Side-chain swaps in a minibinder against an SCP domain-containing protein

A histidine on a loop marks the binding site of this target, an SCP domain-containing protein. Around it lie polar loops, helices bearing charged side chains, and a strand available for backbone pairing. All structures and outcomes here are computed predictions, and none has been tested by experiment.

Target sequence: MSCKKGTDDSPGTNDPPVLSTATNINNETLLKLVNDTRLAGCNCGTTVMPPFGALAWSPNLGAAAIGHSKYMASIKTLTHTSANGDNVGARVKATGYNWTSVGENTAVGQSTEVQVFNDWIKSEDHCKNIMNANFKEMGAAKTDNYWVQVFAAK

Starting minibinder sequence: MALVPIKVIVNDKQSKEVSKEIENKFDPENKMLPRAPKLNSKGKNKNGEDLYLLEIIVDKKDKKDAEKEAEKIVKRLQ

The predicted pose of the binder on its target:
């Protein structure tokens, strides 16, 4: 794997390791979009969702998102089901994350975090995942144009 | 299109099979249709198996058929 890029103009910028770019998204940008909306409250379709607390990023949820985005890209199909029949709950458990609540958003075709976030918020049930008070953590990833967003609480 | 959740209490094996079969039967290729399963822990049954509330979004017109299918799978995998 050779993923070498500078992220600013500073001399001597080190090539980021595969793990730091493995999600293929700007993790902080997507998390901020989610958390700004959670802290403000939002109407998901006809459902009023009051303000809730911010989510924290979880590397385990990121890893589950990476794996599933690669699978969807390989089969060129949106699905919530892995090749082995796993759902999001099983995928997240496989990372060592012992959840009491878990959910997932998927999408295909968007180029940026802003685009996919806006599309998810316009979709009532995706919006309800973003605004769910039971979730405490998030991870997300993209492979090709396939996006996965995973939510959970321990 | 009106989307509604179906809800079913499942163990681990039932969770996976219900999720897969409801997706296959009731959510054909629609690239933006939310099919976001959600799971919440609901303790254990008498045999010590973890239980969950599984929520799956389906088209409202399919709700009763999807509930019947989920029930059938749960019974088959008891």
């Amino acid at each position: 794997m050779s993923c070498k890029k500078g992220t600013d103009d500073s001399p001597g910028t080190n090539d980021p390791p595969v793990l730091s770019t493995a999600t293929n998204i700007n993790n902080e940008t997507l998390l901020k979009l989610v958390n700004d909306t959670r802290l403000a409250g939002c109407n998901c379709g006809t459902t009023v969702m009051p303000p809730f607390g911010a989510l924290a990023w979880s590397p385990n949820l990121g890893a589950a998102a990476i794996g599933h985005s690669k699978y969807m890209a390989s089969i060129k199909t949106l699905t919530h089901t892995s090749a082995n029949g796993d759902n999001v709950g099983a995928r997240v458990k496989a990372t060592g994350y012992n959840w009491t609540s878990v959910g997932e958003n998927t999408a295909v075709g968007q180029s940026t975090e802003v685009q996919v976030f806006n599309d998810w918020i316009k979709s009532e049930d995706h919006c309800k995942n973003i605004m769910n008070a039971n979730f405490k953590e998030m991870g997300a990833a993209k492979t090709d144009n396939y996006w996965v967003q995973v939510f959970a609480a321990k | 299109m009106a989307l509604v959740p179906i809800k079913v209490i499942v163990n681990d094996k039932q969770s996976k099979e219900v999720s897969k079969e409801i997706e296959n039967k009731f959510d054909p290729e629609n690239k933006m249709l939310p099919r976001a399963p959600k799971l919440n822990s609901k303790g254990k049954n008498k045999n010590g198996e973890d239980l969950y509330l599984l929520e799956i979004i389906v088209d409202k017109k399919d709700k009763k058929d999807a509930e019947k299918e989920a029930e059938k799978i749960v019974k088959r995998l008891q």

The histidine is the target's H80, which meets both the binder's first helix and the loop leading into its second strand. Below, residues numbered 77 or higher belong to the target, and the rest to the binder. Each design is made from and compared with the reference, the best design so far, which is initially the starting sequence.

1. What does S41L do in the binder's second strand? It gives a predicted gain and becomes the reference. Serine and leucine both rest against the target's T100 and pair with its backbone, so these contacts leave the gain unexplained, although leucine may cover the threonine better.

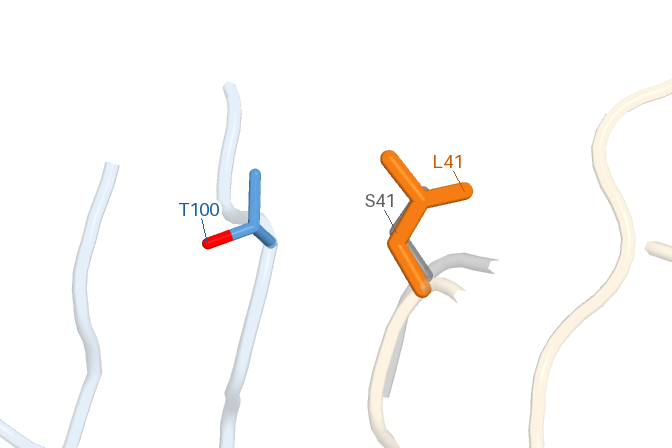
S41L beside target T100, with the old side chain gray, the new one orange and the target blue. These views use one predicted model apiece and draw its polar contacts as dashes; some don't hold up in repeat predictions, and the text doesn't count them.

2. How does A36L fare in the binder's loop? The modelled interaction gets weaker. In the reference, alanine lies against target D125 and H126, and its backbone hydrogen-bonds to N129. Leucine has a backbone bond to H80 instead. Binder P34 gains contact with T106, but P37 loses its backbone pairing with E104, suggesting that the extra bulk displaces the loop.

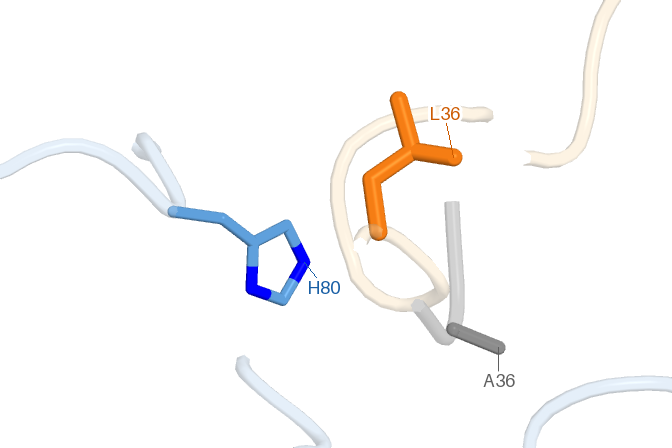
A36L near target H80, with the old binder laid onto the new pose.

3. What follows from S15T+K16I in the first helix? Predicted affinity decreases sharply. S15 hydrogen-bonds to target N87, which threonine only grazes, and K16 forms a salt bridge with D86, whereas isoleucine leans on G85. Losing these polar contacts probably matters, but the two swaps cannot be judged separately.

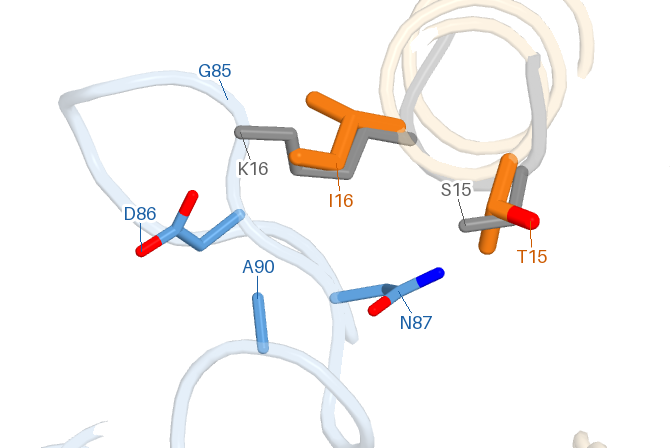
S15T+K16I with target G85, D86, N87 and A90.

4. How does E23Y, farther along that helix, compare? It is predicted to diminish binding. Glutamate hydrogen-bonds to target T79, T81 and the backbone of H80. Tyrosine simply lies against H80, which apparently does not repay the lost bonds in this design.

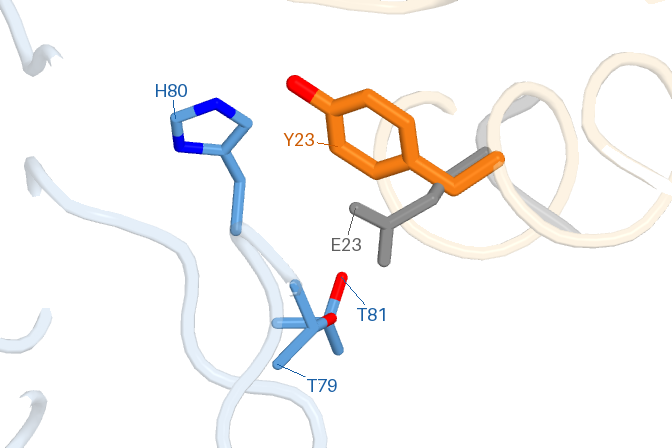
E23Y with target T79, H80 and T81.

5. What happens with K38A in the second strand? The result is a large predicted loss. Lysine only brushes target V102, G103, N129, N132 and F135. Alanine no longer reaches the last two, while binder L33 gains contact with L78. Such light contacts do not readily explain so large an effect.

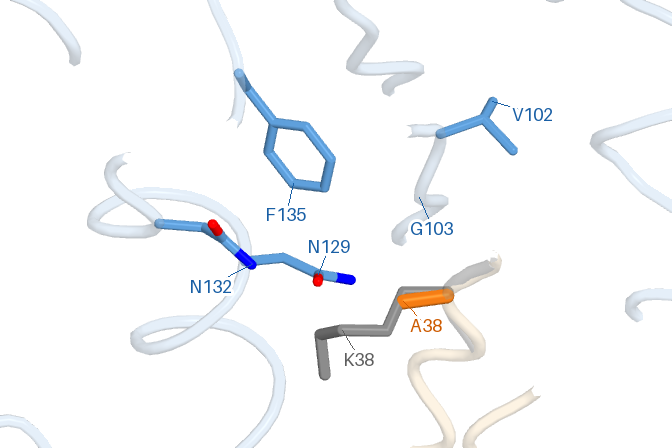
K38A with target V102, G103, N129, N132 and F135.

6. What is the effect of K20N in the first helix? Predicted affinity decreases. Both side chains sit against target T81, so the contacts offer no clear cause, though lysine's longer carbon chain may fit there better.

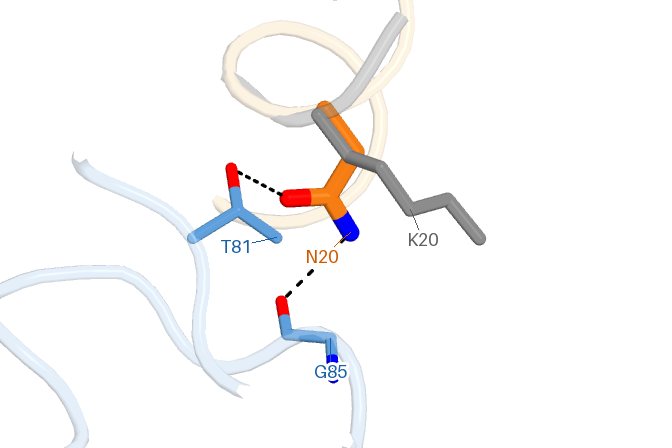
K20N with target T81 and G85.

7. Where does L39V, in the second strand, lead? It weakens the modelled interaction. Valine keeps leucine's contacts with target W99 and V102, including the backbone pairing with V102, but binder S15 loses its backbone bond to N87. The shorter side chain may fill this hydrophobic patch less fully.

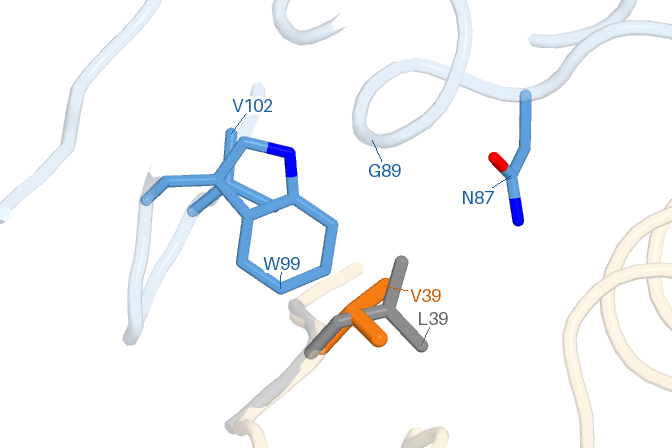
L39V with target N87, G89, W99 and V102.

8. What does A36L+L41S do across the loop and second strand? It is predicted to diminish binding greatly. L36 again trades contacts with target D125, H126 and N129 for a backbone bond to H80, and binder P37 loses its pairing with E104. S41 keeps the contacts with T100. Each residue is the poorer choice in designs 1 and 2, and their costs appear to accumulate.

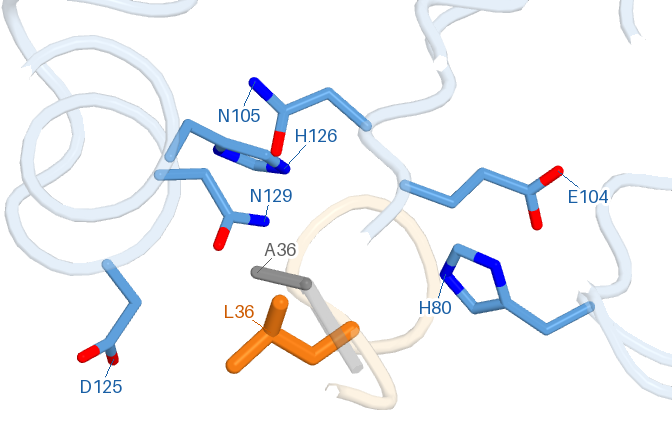
A36L with target H80, E104, D125, H126 and N129.

9. How does A36G fare in the loop? The modelled interaction gets much stronger, and G36 joins L41 in the reference. In place of alanine's contacts with target D125, H126 and N129, glycine's backbone bonds to H80 and takes over the E104 pairing from binder P37. Nearby, L33 meets L78 and forms a backbone bond to H126, while P34 forms one to H80. Glycine outranks alanine, which outranks leucine, so small size and flexibility probably let the loop settle against the target.

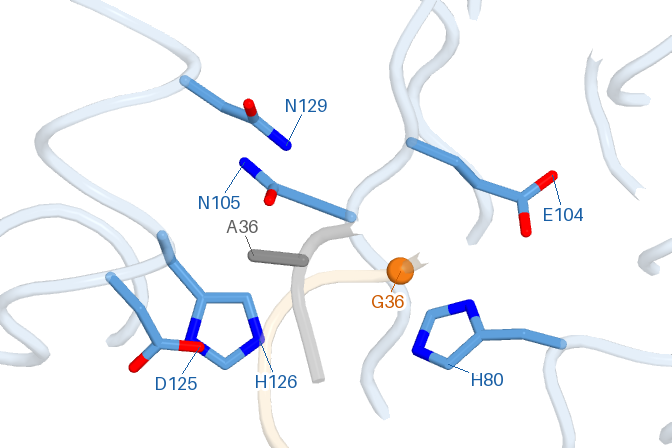
A36G with target H80, E104, D125, H126 and N129.

10. What comes of R35I, at the neighboring loop position? It brings a predicted loss. Arginine lies along target D125, H126 and N129, with backbone bonds to the first two. Isoleucine still touches those two, but its backbone bonds to H80. Binder P34 gains bonds to T106 and H126 as L33 loses its contacts with L78 and H126, a rearrangement that seems unfavorable.

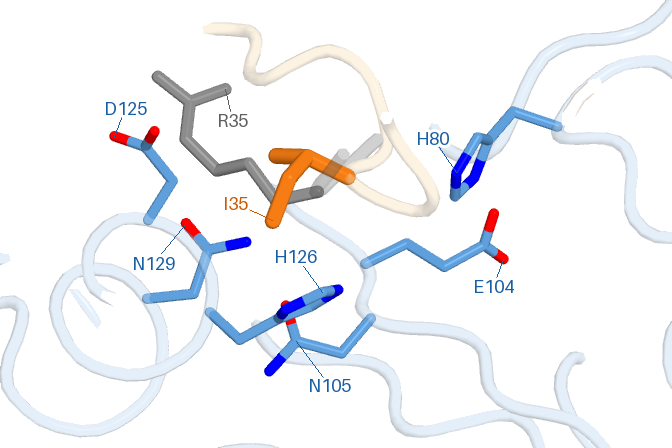
R35I with target H80, D125, H126 and N129.

11. And what of R35D? Predicted affinity decreases. Aspartate makes hydrogen bonds to target H126, but lacks arginine's backbone bond to D125 and its contact with N129. It also places a negative charge beside D125, and repulsion may outweigh the new bonds.

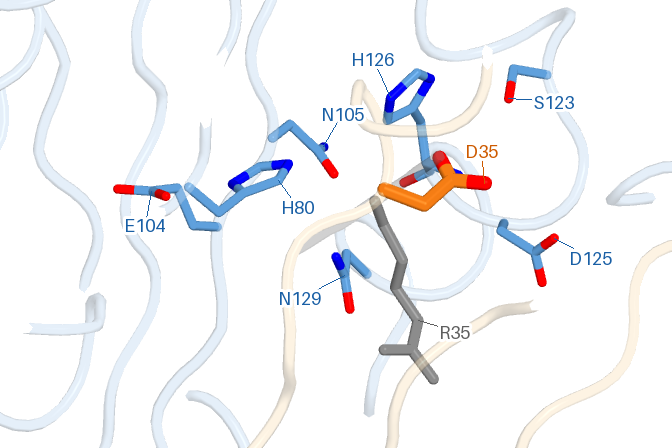
R35D with target S123, D125, H126 and N129.

12. How does S19Y+N40S, in the first helix and second strand, compare? The modelled interaction gets far weaker. Tyrosine exchanges the hydrogen bond from S19 to target N87 for contact with H80. S40 only skims T100 and S101, where asparagine bonds to S101, and binder E23 no longer nestles against T79. Either lost bond could matter, as neither swap is tried alone.

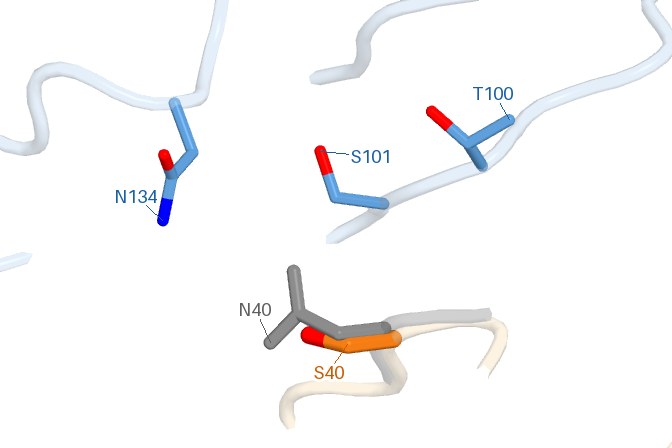
N40S with target T100, S101 and N134.

13. What does E23Y do now that the reference carries G36? Predicted affinity is essentially unchanged, and the reference keeps E23. Tyrosine again replaces the bonds to target T79, T81 and H80 with contact against H80, and binder L33 loses its bond to H126. Set beside design 4, this suggests that the value of glutamate's bonds depends on the rest of the interface.

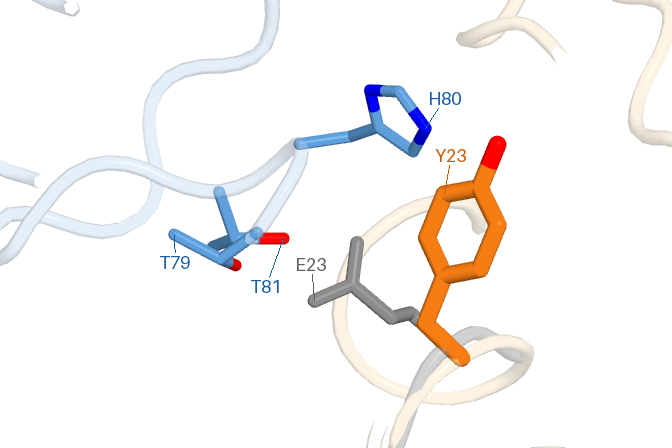
E23Y with target T79, H80 and T81.

14. What follows from R35F in the loop? It is predicted to diminish binding. Like isoleucine, phenylalanine touches target D125 and H126 but directs its backbone bond to H80. Binder P34 gains bonds to T106 and H126, while L33 loses its own to H126. Both hydrophobic swaps seem poorly matched to this polar patch.

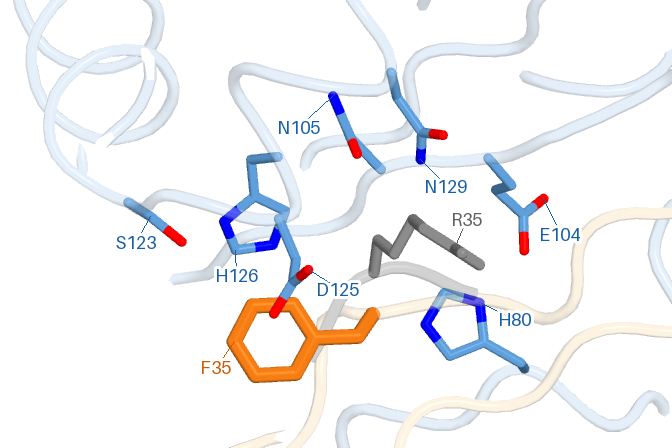
R35F with target H80, D125, H126 and N129.

15. What is the effect of K38R in the second strand? A predicted loss results. Arginine keeps lysine's contact with target F135 and adds a hydrogen bond to N129. However, binder R35 loses its contact with N129 and its backbone bond to D125, and L33 loses its bond to H126. The broader charged group may disturb the loop, so positive charge alone seems insufficient.

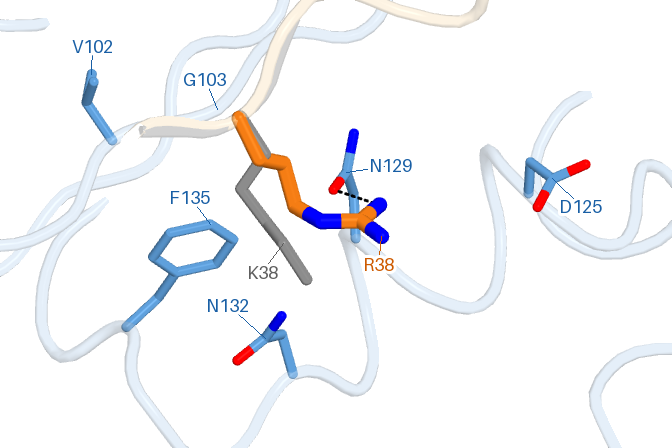
K38R with target D125, N129, N132 and F135.

16. How does L33V+R35S fare in the loop? The pair is predicted to boost binding and enters the reference. Valine stays against target L78 but lacks leucine's backbone bond to H126. Serine gives up contact with N129, keeps the backbone bonds to D125 and H126, and adds a side-chain bond to D125. A small neutral donor may suit that carboxylate, although neither swap can be credited alone.

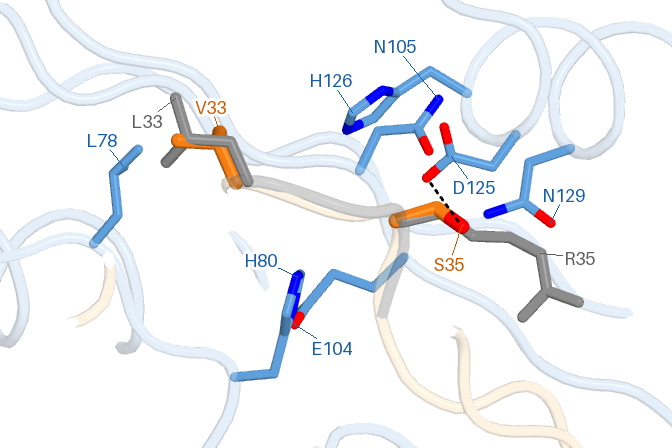
L33V+R35S with target L78, H80, D125, H126 and N129.

Design 16 is the best overall. It carries L33V+R35S+A36G+S41L, shows a large predicted gain over the start, and has a confidently modelled interface.

Final sequence: MALVPIKVIVNDKQSKEVSKEIENKFDPENKMVPSGPKLNLKGKNKNGEDLYLLEIIVDKKDKKDAEKEAEKIVKRLQ

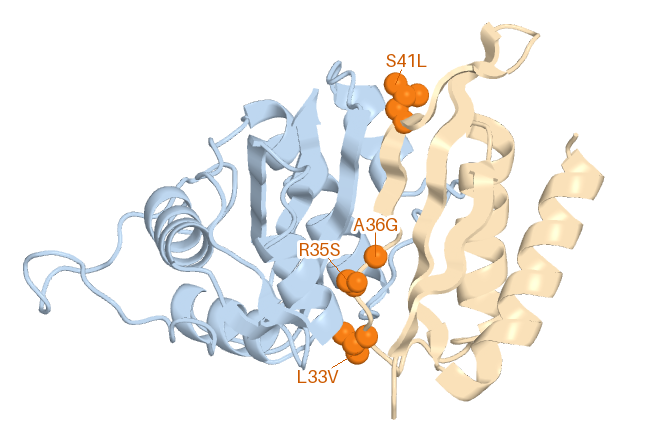
The final complex, with the target pale blue, the binder pale orange and side chains that differ from the start as orange spheres.

The predictions favor a binder whose loop brings its backbone close to target H80 and E104, with glycine at position 36. At 35 they favor residues that preserve the backbone bonds to D125 and H126: arginine or, better, serine together with V33. Along the second strand, they prefer lysine at 38 near F135, leucine at 39 against W99 and V102, and leucine at 41 over T100.

On the first helix, the favored design keeps K16 opposite D86, serines at 15 and 19 beside N87, and K20 against T81. Support for S15, K16 and S19, as for the strand's N40, comes only from paired swaps, and the advantage of E23 depends on context. Binder D12 and Y52 both engage target K93 but are never varied. The predictions argue against bulk at 36, hydrophobic or acidic side chains at 35, alanine or arginine at 38, and shorter side chains at 20 and 39.